Substitutions in a minibinder against a bacterial cytoplasmic protein

The target is a bacterial cytoplasmic protein, or possibly one domain of it.

Target sequence: MAARLSELKRQGGAEVEAHIHCANHRQEMEASNIASCFYCCTSFPAARIDDWVDDGGTAMCPECGIDSVIGDASGFPVSDEAFLRRMHSIWF

Starting binder: SLLEILRQIARNYGYYLEIFGDKQALYSFIIHLVRQNASKSELEEILEVLREGFEEDGSPEAMEFFERLEERLEKAFKKQ

In silico complex, binder last:
Amino acid sequence: MAARLSELKRQGGAEVEAHIHCANHRQEMEASNIASCFYCCTSFPAARIDDWVDDGGTAMCPECGIDSVIGDASGFPVSDEAFLRRMHSIWF
Amino acid sequence: SLLEILRQIARNYGYYLEIFGDKQALYSFIIHLVRQNASKSELEEILEVLREGFEEDGSPEAMEFFERLEERLEKAFKKQ
């Protein structure tokens, strides 16, 4: 598990690079219209986010309660189901 | 067992942080492990095992990580 993750991070790729956008991202989330969770692989209007951790800096998914949310202001294809599934397989 | 694995990770915070590369990746791993292997009723015992392990590590960074992890785990089971 850990060795596989280390190799994937070394290789790069959009699904690896997108991960840093899932925490301490309040400003980016406020600029987003659509947000997505790569734990449960759902998309929702960013305005639906109503629970935060890290002193208000990190959003929790309103569907599953996991801090694996990325907003479309990140520039990644957050509404693409295949992208979300690939992120899930890498990080979970 | 889940508790033994969690204790191992918590006692060795710096080692696992380096392996996962950043705090968020380590949160994700621990949260998934707990969600897959435990119910809400087991959360209090899990948090105590984690607290004890991070306290045994002893660094201020490990305790800060635990505080942010506890926050996440409590919210992860709020939907159950």

All structures and all effects of substitutions here come from computational prediction rather than measurement.

1. Q: How does A25G+R72K, in binder helices 3 and 5, compare with the starting design? A: It is a much poorer predicted binder, so the start remains the incumbent. Gly25 loses alanine's packing against target Trp91. Lys72 keeps arginine's salt bridges to target Asp54 and Asp67 but leaves Val53, and binder Gln24 loses its hydrogen bonds to target Asp67. Either substitution could be responsible.

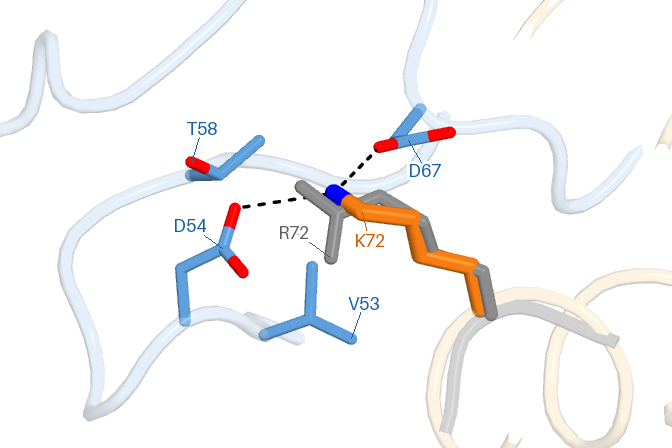
R72K near target Val53, Asp54 and Asp67, with the old side chain gray, the new one orange and target residues blue. Only one of the repeated predictions is pictured each time, with dashes for its possible hydrogen bonds; the discussion ignores those that don't recur across predictions.

2. Q: What does A25L+R68P+K75R do? A: It is expected to reduce affinity and is dropped. Leu25 reaches target Met1 and Leu5 as well as Trp91, but binder Ile19 and Phe20 lose their contacts, perhaps displaced. Arg75 keeps lysine's partners. Arg68 only grazes the target, though proline there may distort helix 5.

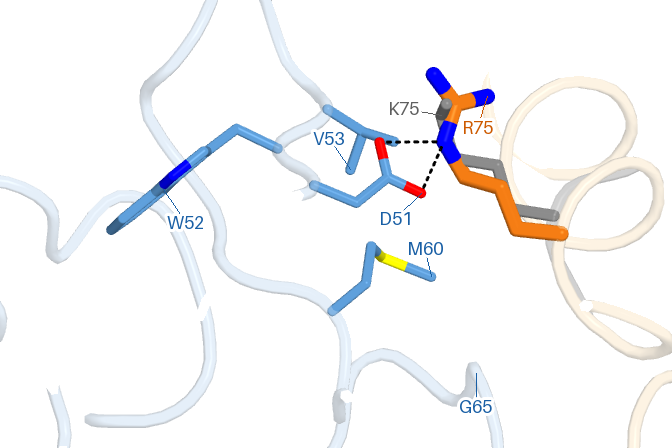
K75R beside target Asp51, Val53 and Met60.

3. Q: How does H32Y+K75T fare? A: The pair is expected to hurt greatly. Tyr32 still rests on target Phe92 but loses histidine's hydrogen bond and packing with target Tyr39. Short, neutral Thr75 gives up the salt bridge to target Asp51 and the contact with Val53. New salt bridges from binder Lys79 to target Asp50 and Asp51 apparently cannot compensate.

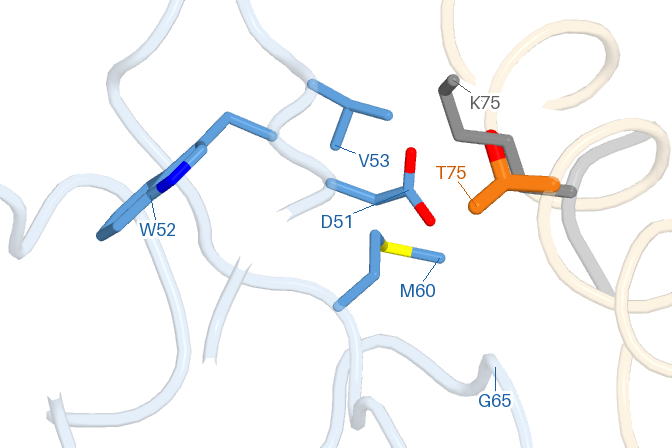
K75T beside target Asp51, Val53 and Met60.

4. Q: What follows from I19F+F29M+R72Y? A: Affinity is expected to fall sharply. In the incumbent, Ile19 and Phe29 touch target Ala2 and Met1, while Arg72 pairs with two target aspartates. The variant cannot be placed reliably, so its contacts are unknown, but losing that positive charge is a plausible cause.

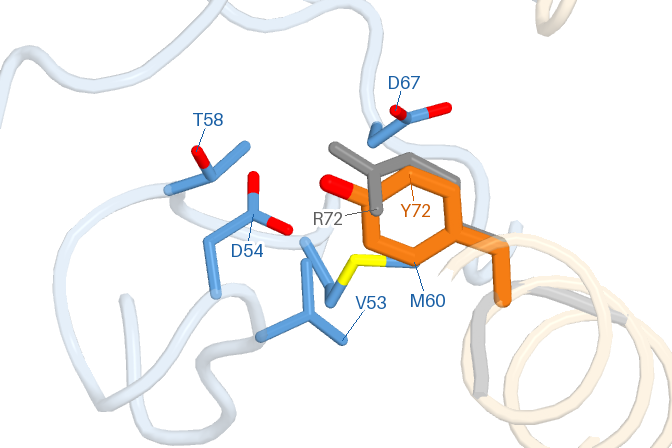
R72Y laid onto the incumbent's pose, near target Val53, Asp54 and Asp67.

5. Q: What about R72M+K75H, both in helix 5? A: This is a far poorer predicted binder, with no dependable binding geometry. Methionine and a mostly neutral histidine are probably poor replacements for the cations that pair with target Asp51, Asp54 and Asp67.

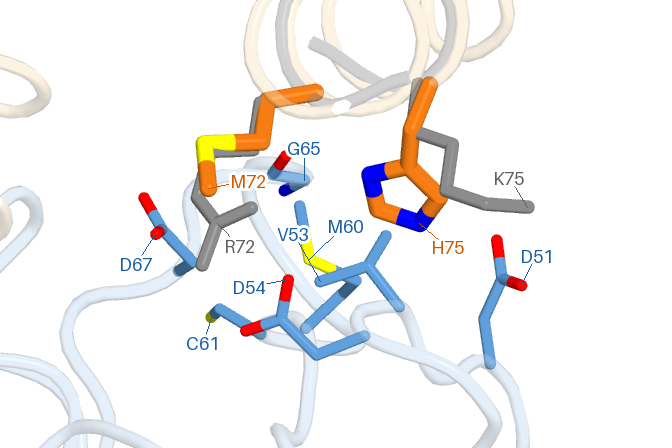
R72M+K75H laid onto the incumbent's pose, near target Asp51, Asp54 and Asp67.

6. Q: What is the effect of R35V, in helix 3? A: It is expected to enhance affinity, and the variant becomes the incumbent. Arg35 hydrogen-bonds to the backbone of target Cys64 and lies against Ile66, whereas valine only brushes target Tyr39 and Ile66. Binder Gln80 now bonds to that backbone instead, so removing the long side chain may let the binder's C-terminus settle there.

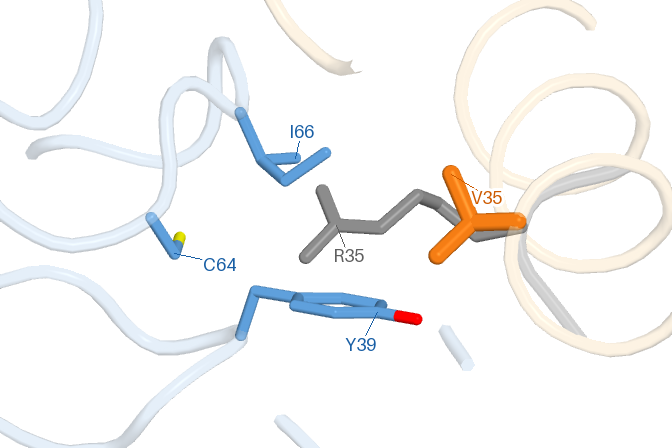
R35V with target Tyr39, Cys64 and Ile66.

7. Q: How does S28Y+R72K compare with this incumbent? A: It is a poorer predicted binder and is not kept. Ser28 touches only target Phe92, while tyrosine adds contacts including target Cys22, Phe38 and Trp91. However, binder Gln24 loses its packing with target His19 and Cys22, possibly crowded out, and Lys72 again misses target Val53.

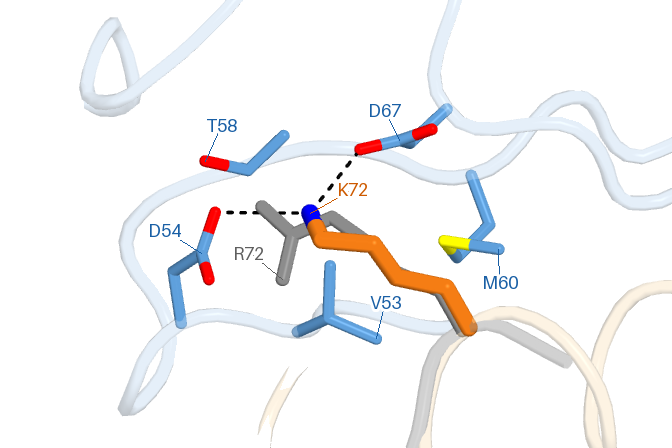
R72K with target Val53, Asp54 and Asp67.

8. Q: What does G14R+F77M do, in helices 2 and 5? A: It is expected to help, and both substitutions are carried forward. Neither position has a lasting contact with the target before or after, so the contacts do not explain the gain.

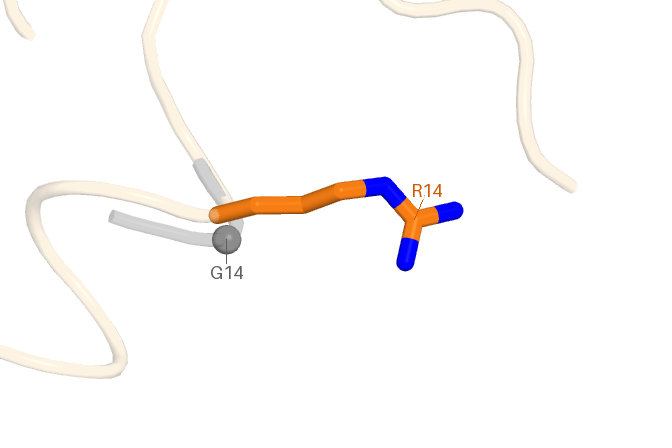
G14R, with no target residue close enough to draw.

9. Q: How does F20Y+S28G+D57E fare? A: It is a better predicted binder and becomes the incumbent. Tyr20 keeps the backbone hydrogen bond to target Lys9 and adds packing against Leu5. Gly28 nearly lets go of target Phe92, Glu57 stays off the interface, and binder Asp22 loses its salt bridge to target Lys9. The added packing, including binder Val35 on target Tyr39, may outweigh these losses, but no single substitution can be credited.

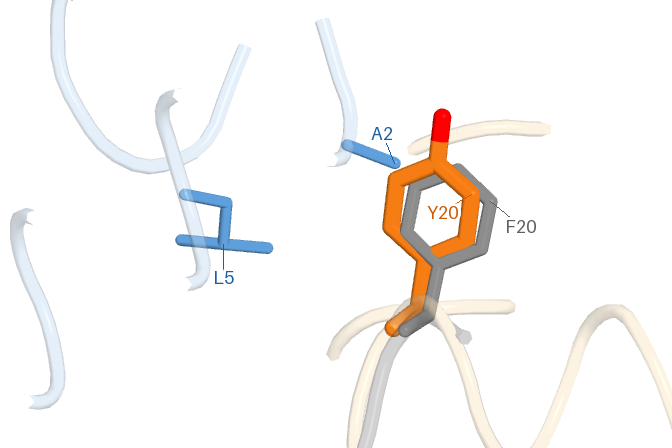
F20Y with target Ala2 and Leu5.

10. Q: What happens with R68Y+R72N? A: It is expected to reduce affinity greatly. In the incumbent, Arg68 forms salt bridges with target Asp54 and Asp55, next to those of binder Arg72. The variant's placement is uncertain, but two neutral side chains would presumably leave this acidic loop without its charge partners.

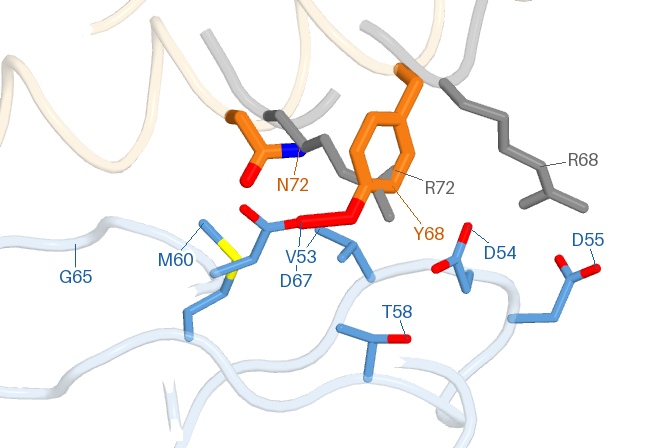
R68Y+R72N laid onto the incumbent's pose, near target Asp54, Asp55 and Asp67.

11. Q: And D22N+I31F+R72H? A: The result is a much poorer predicted binder that cannot be positioned with confidence. Binder Asp22 and Ile31 hardly meet the target in the incumbent, which makes the loss of Arg72 the likeliest cause, though the trial does not isolate it.

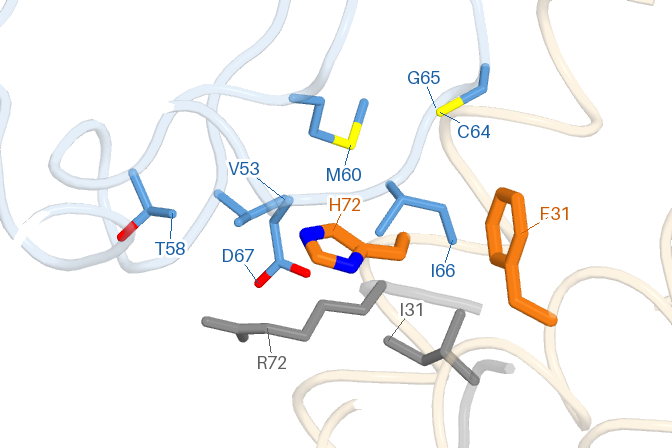
I31F+R72H laid onto the incumbent's pose, near target Val53, Ile66 and Asp67.

12. Q: What does Q24Y+E71Y do, in helices 3 and 5? A: It is expected to hurt. Gln24 nestles against target His19, Cys22 and Ala23 and hydrogen-bonds to both the backbone and side chain of Asp67. Tyrosine keeps only Ala23 and bonds to target Asn24, suggesting that the ring fits this site poorly. Tyr71 stays on target Val53 while trading a hydrogen bond to the Asp54 backbone for one to Asp51.

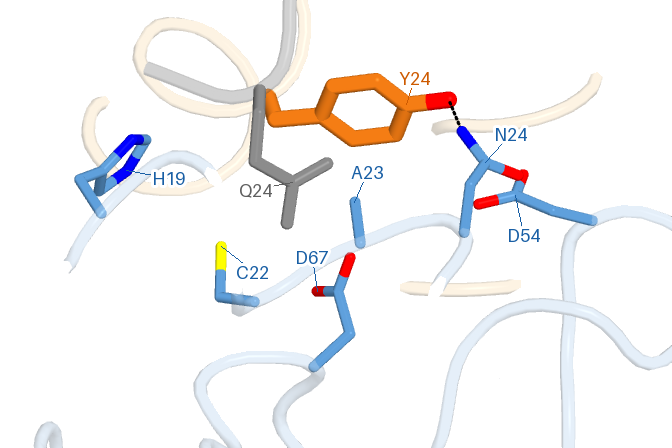
Q24Y among target His19, Cys22, Ala23, Asn24 and Asp67.

13. Q: What is the effect of A76E alone, in helix 5? A: It is expected to hurt badly. Ala76 sits just at the surface of target Cys64, Gly65 and Ile66. Glutamate presses on the latter two, while binder Val35, Lys75 and Lys79 lose packing with target Tyr39, Met60 and Cys64, respectively. A larger side chain with an unpaired charge probably wedges the surfaces apart.

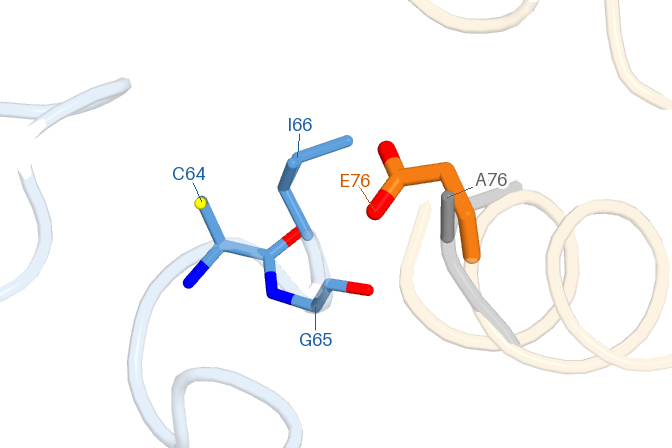
A76E beside target Cys64, Gly65 and Ile66.

14. Q: How does H32I+R72Y compare? A: It is a far poorer predicted binder, with no trustworthy model of the complex. Isoleucine's side chain cannot make the hydrogen bond to target Tyr39, and tyrosine cannot make the salt bridges to target Asp54 and Asp67. Either loss may matter.

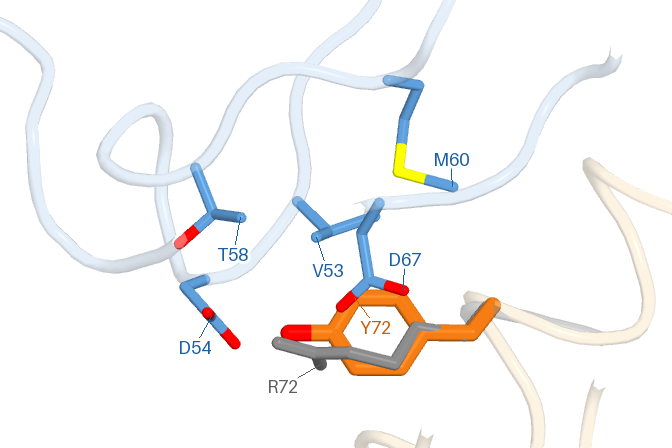
R72Y laid onto the incumbent's pose, near target Val53, Asp54 and Asp67.

15. Q: What does E71A do? A: Predicted affinity is about unchanged, and the incumbent stays. Glu71 lies against target Val53 and hydrogen-bonds to the backbone of Asp54, but also sits near that residue's negative charge. Alanine only skims Val53, so lost contacts and relieved repulsion may cancel. A backbone hydrogen bond also appears between binder Ala76 and target Gly65.

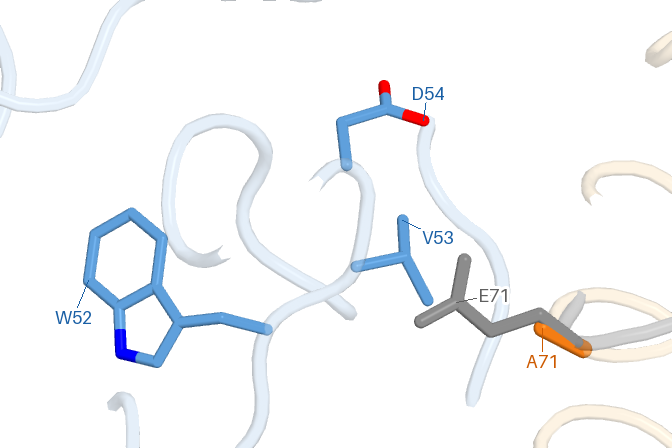
E71A with target Trp52, Val53 and Asp54.

16. Q: What about E71L? A: It is expected neither to help nor to hurt, and is not adopted. Leucine retains glutamate's packing against target Val53 without its hydrogen bond or charge. Since alanine does about as well, that packing seems to add little.

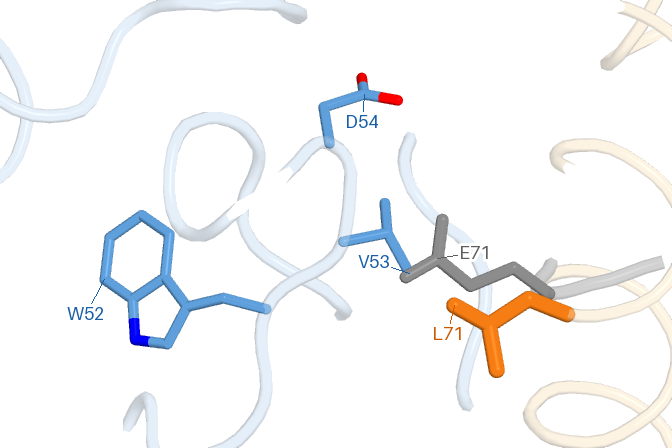
E71L with target Trp52, Val53 and Asp54.

The best design is the incumbent from trial 9, which carries G14R+F20Y+S28G+R35V+D57E+F77M and is a far better predicted binder than the start.

Final binder: SLLEILRQIARNYRYYLEIYGDKQALYGFIIHLVVQNASKSELEEILEVLREGFEEEGSPEAMEFFERLEERLEKAMKKQ

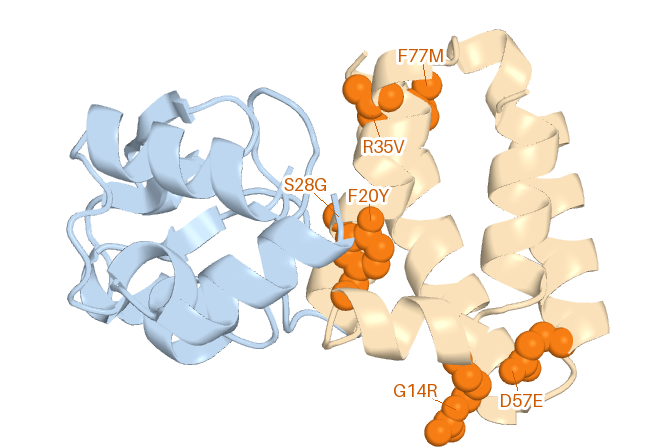
The final complex, with the target pale blue, the binder pale orange and side chains that differ from the start as orange spheres.

The predictions favor positive side chains along helix 5, facing the target's acidic loops: Arg68 for target Asp54 and Asp55, Arg72 for target Asp54 and Asp67, and Lys75 for target Asp51. Every variant lacking Arg72 fares worse, even with lysine, although that position is never changed alone. On helix 3 they favor the hydrogen bonding of Gln24 to target Asp67 and of His32 to target Tyr39, with small Ala25 against target Trp91. On helix 2, Ile19 and Tyr20 supply nonpolar packing against target Ala2 and Leu5.

Valine is favored over arginine at binder position 35, with Lys79 and Gln80 bonding to the target backbone at Pro62 and Cys64, while position 71 accepts glutamate, alanine or leucine. The clearest thing to avoid is glutamate in place of the binder's small Ala76. On the weaker evidence of combined substitutions, the predictions also disfavor tyrosine at 24 or 28, replacing Ala25 or His32, and removing the positive charges at 68, 72 and 75.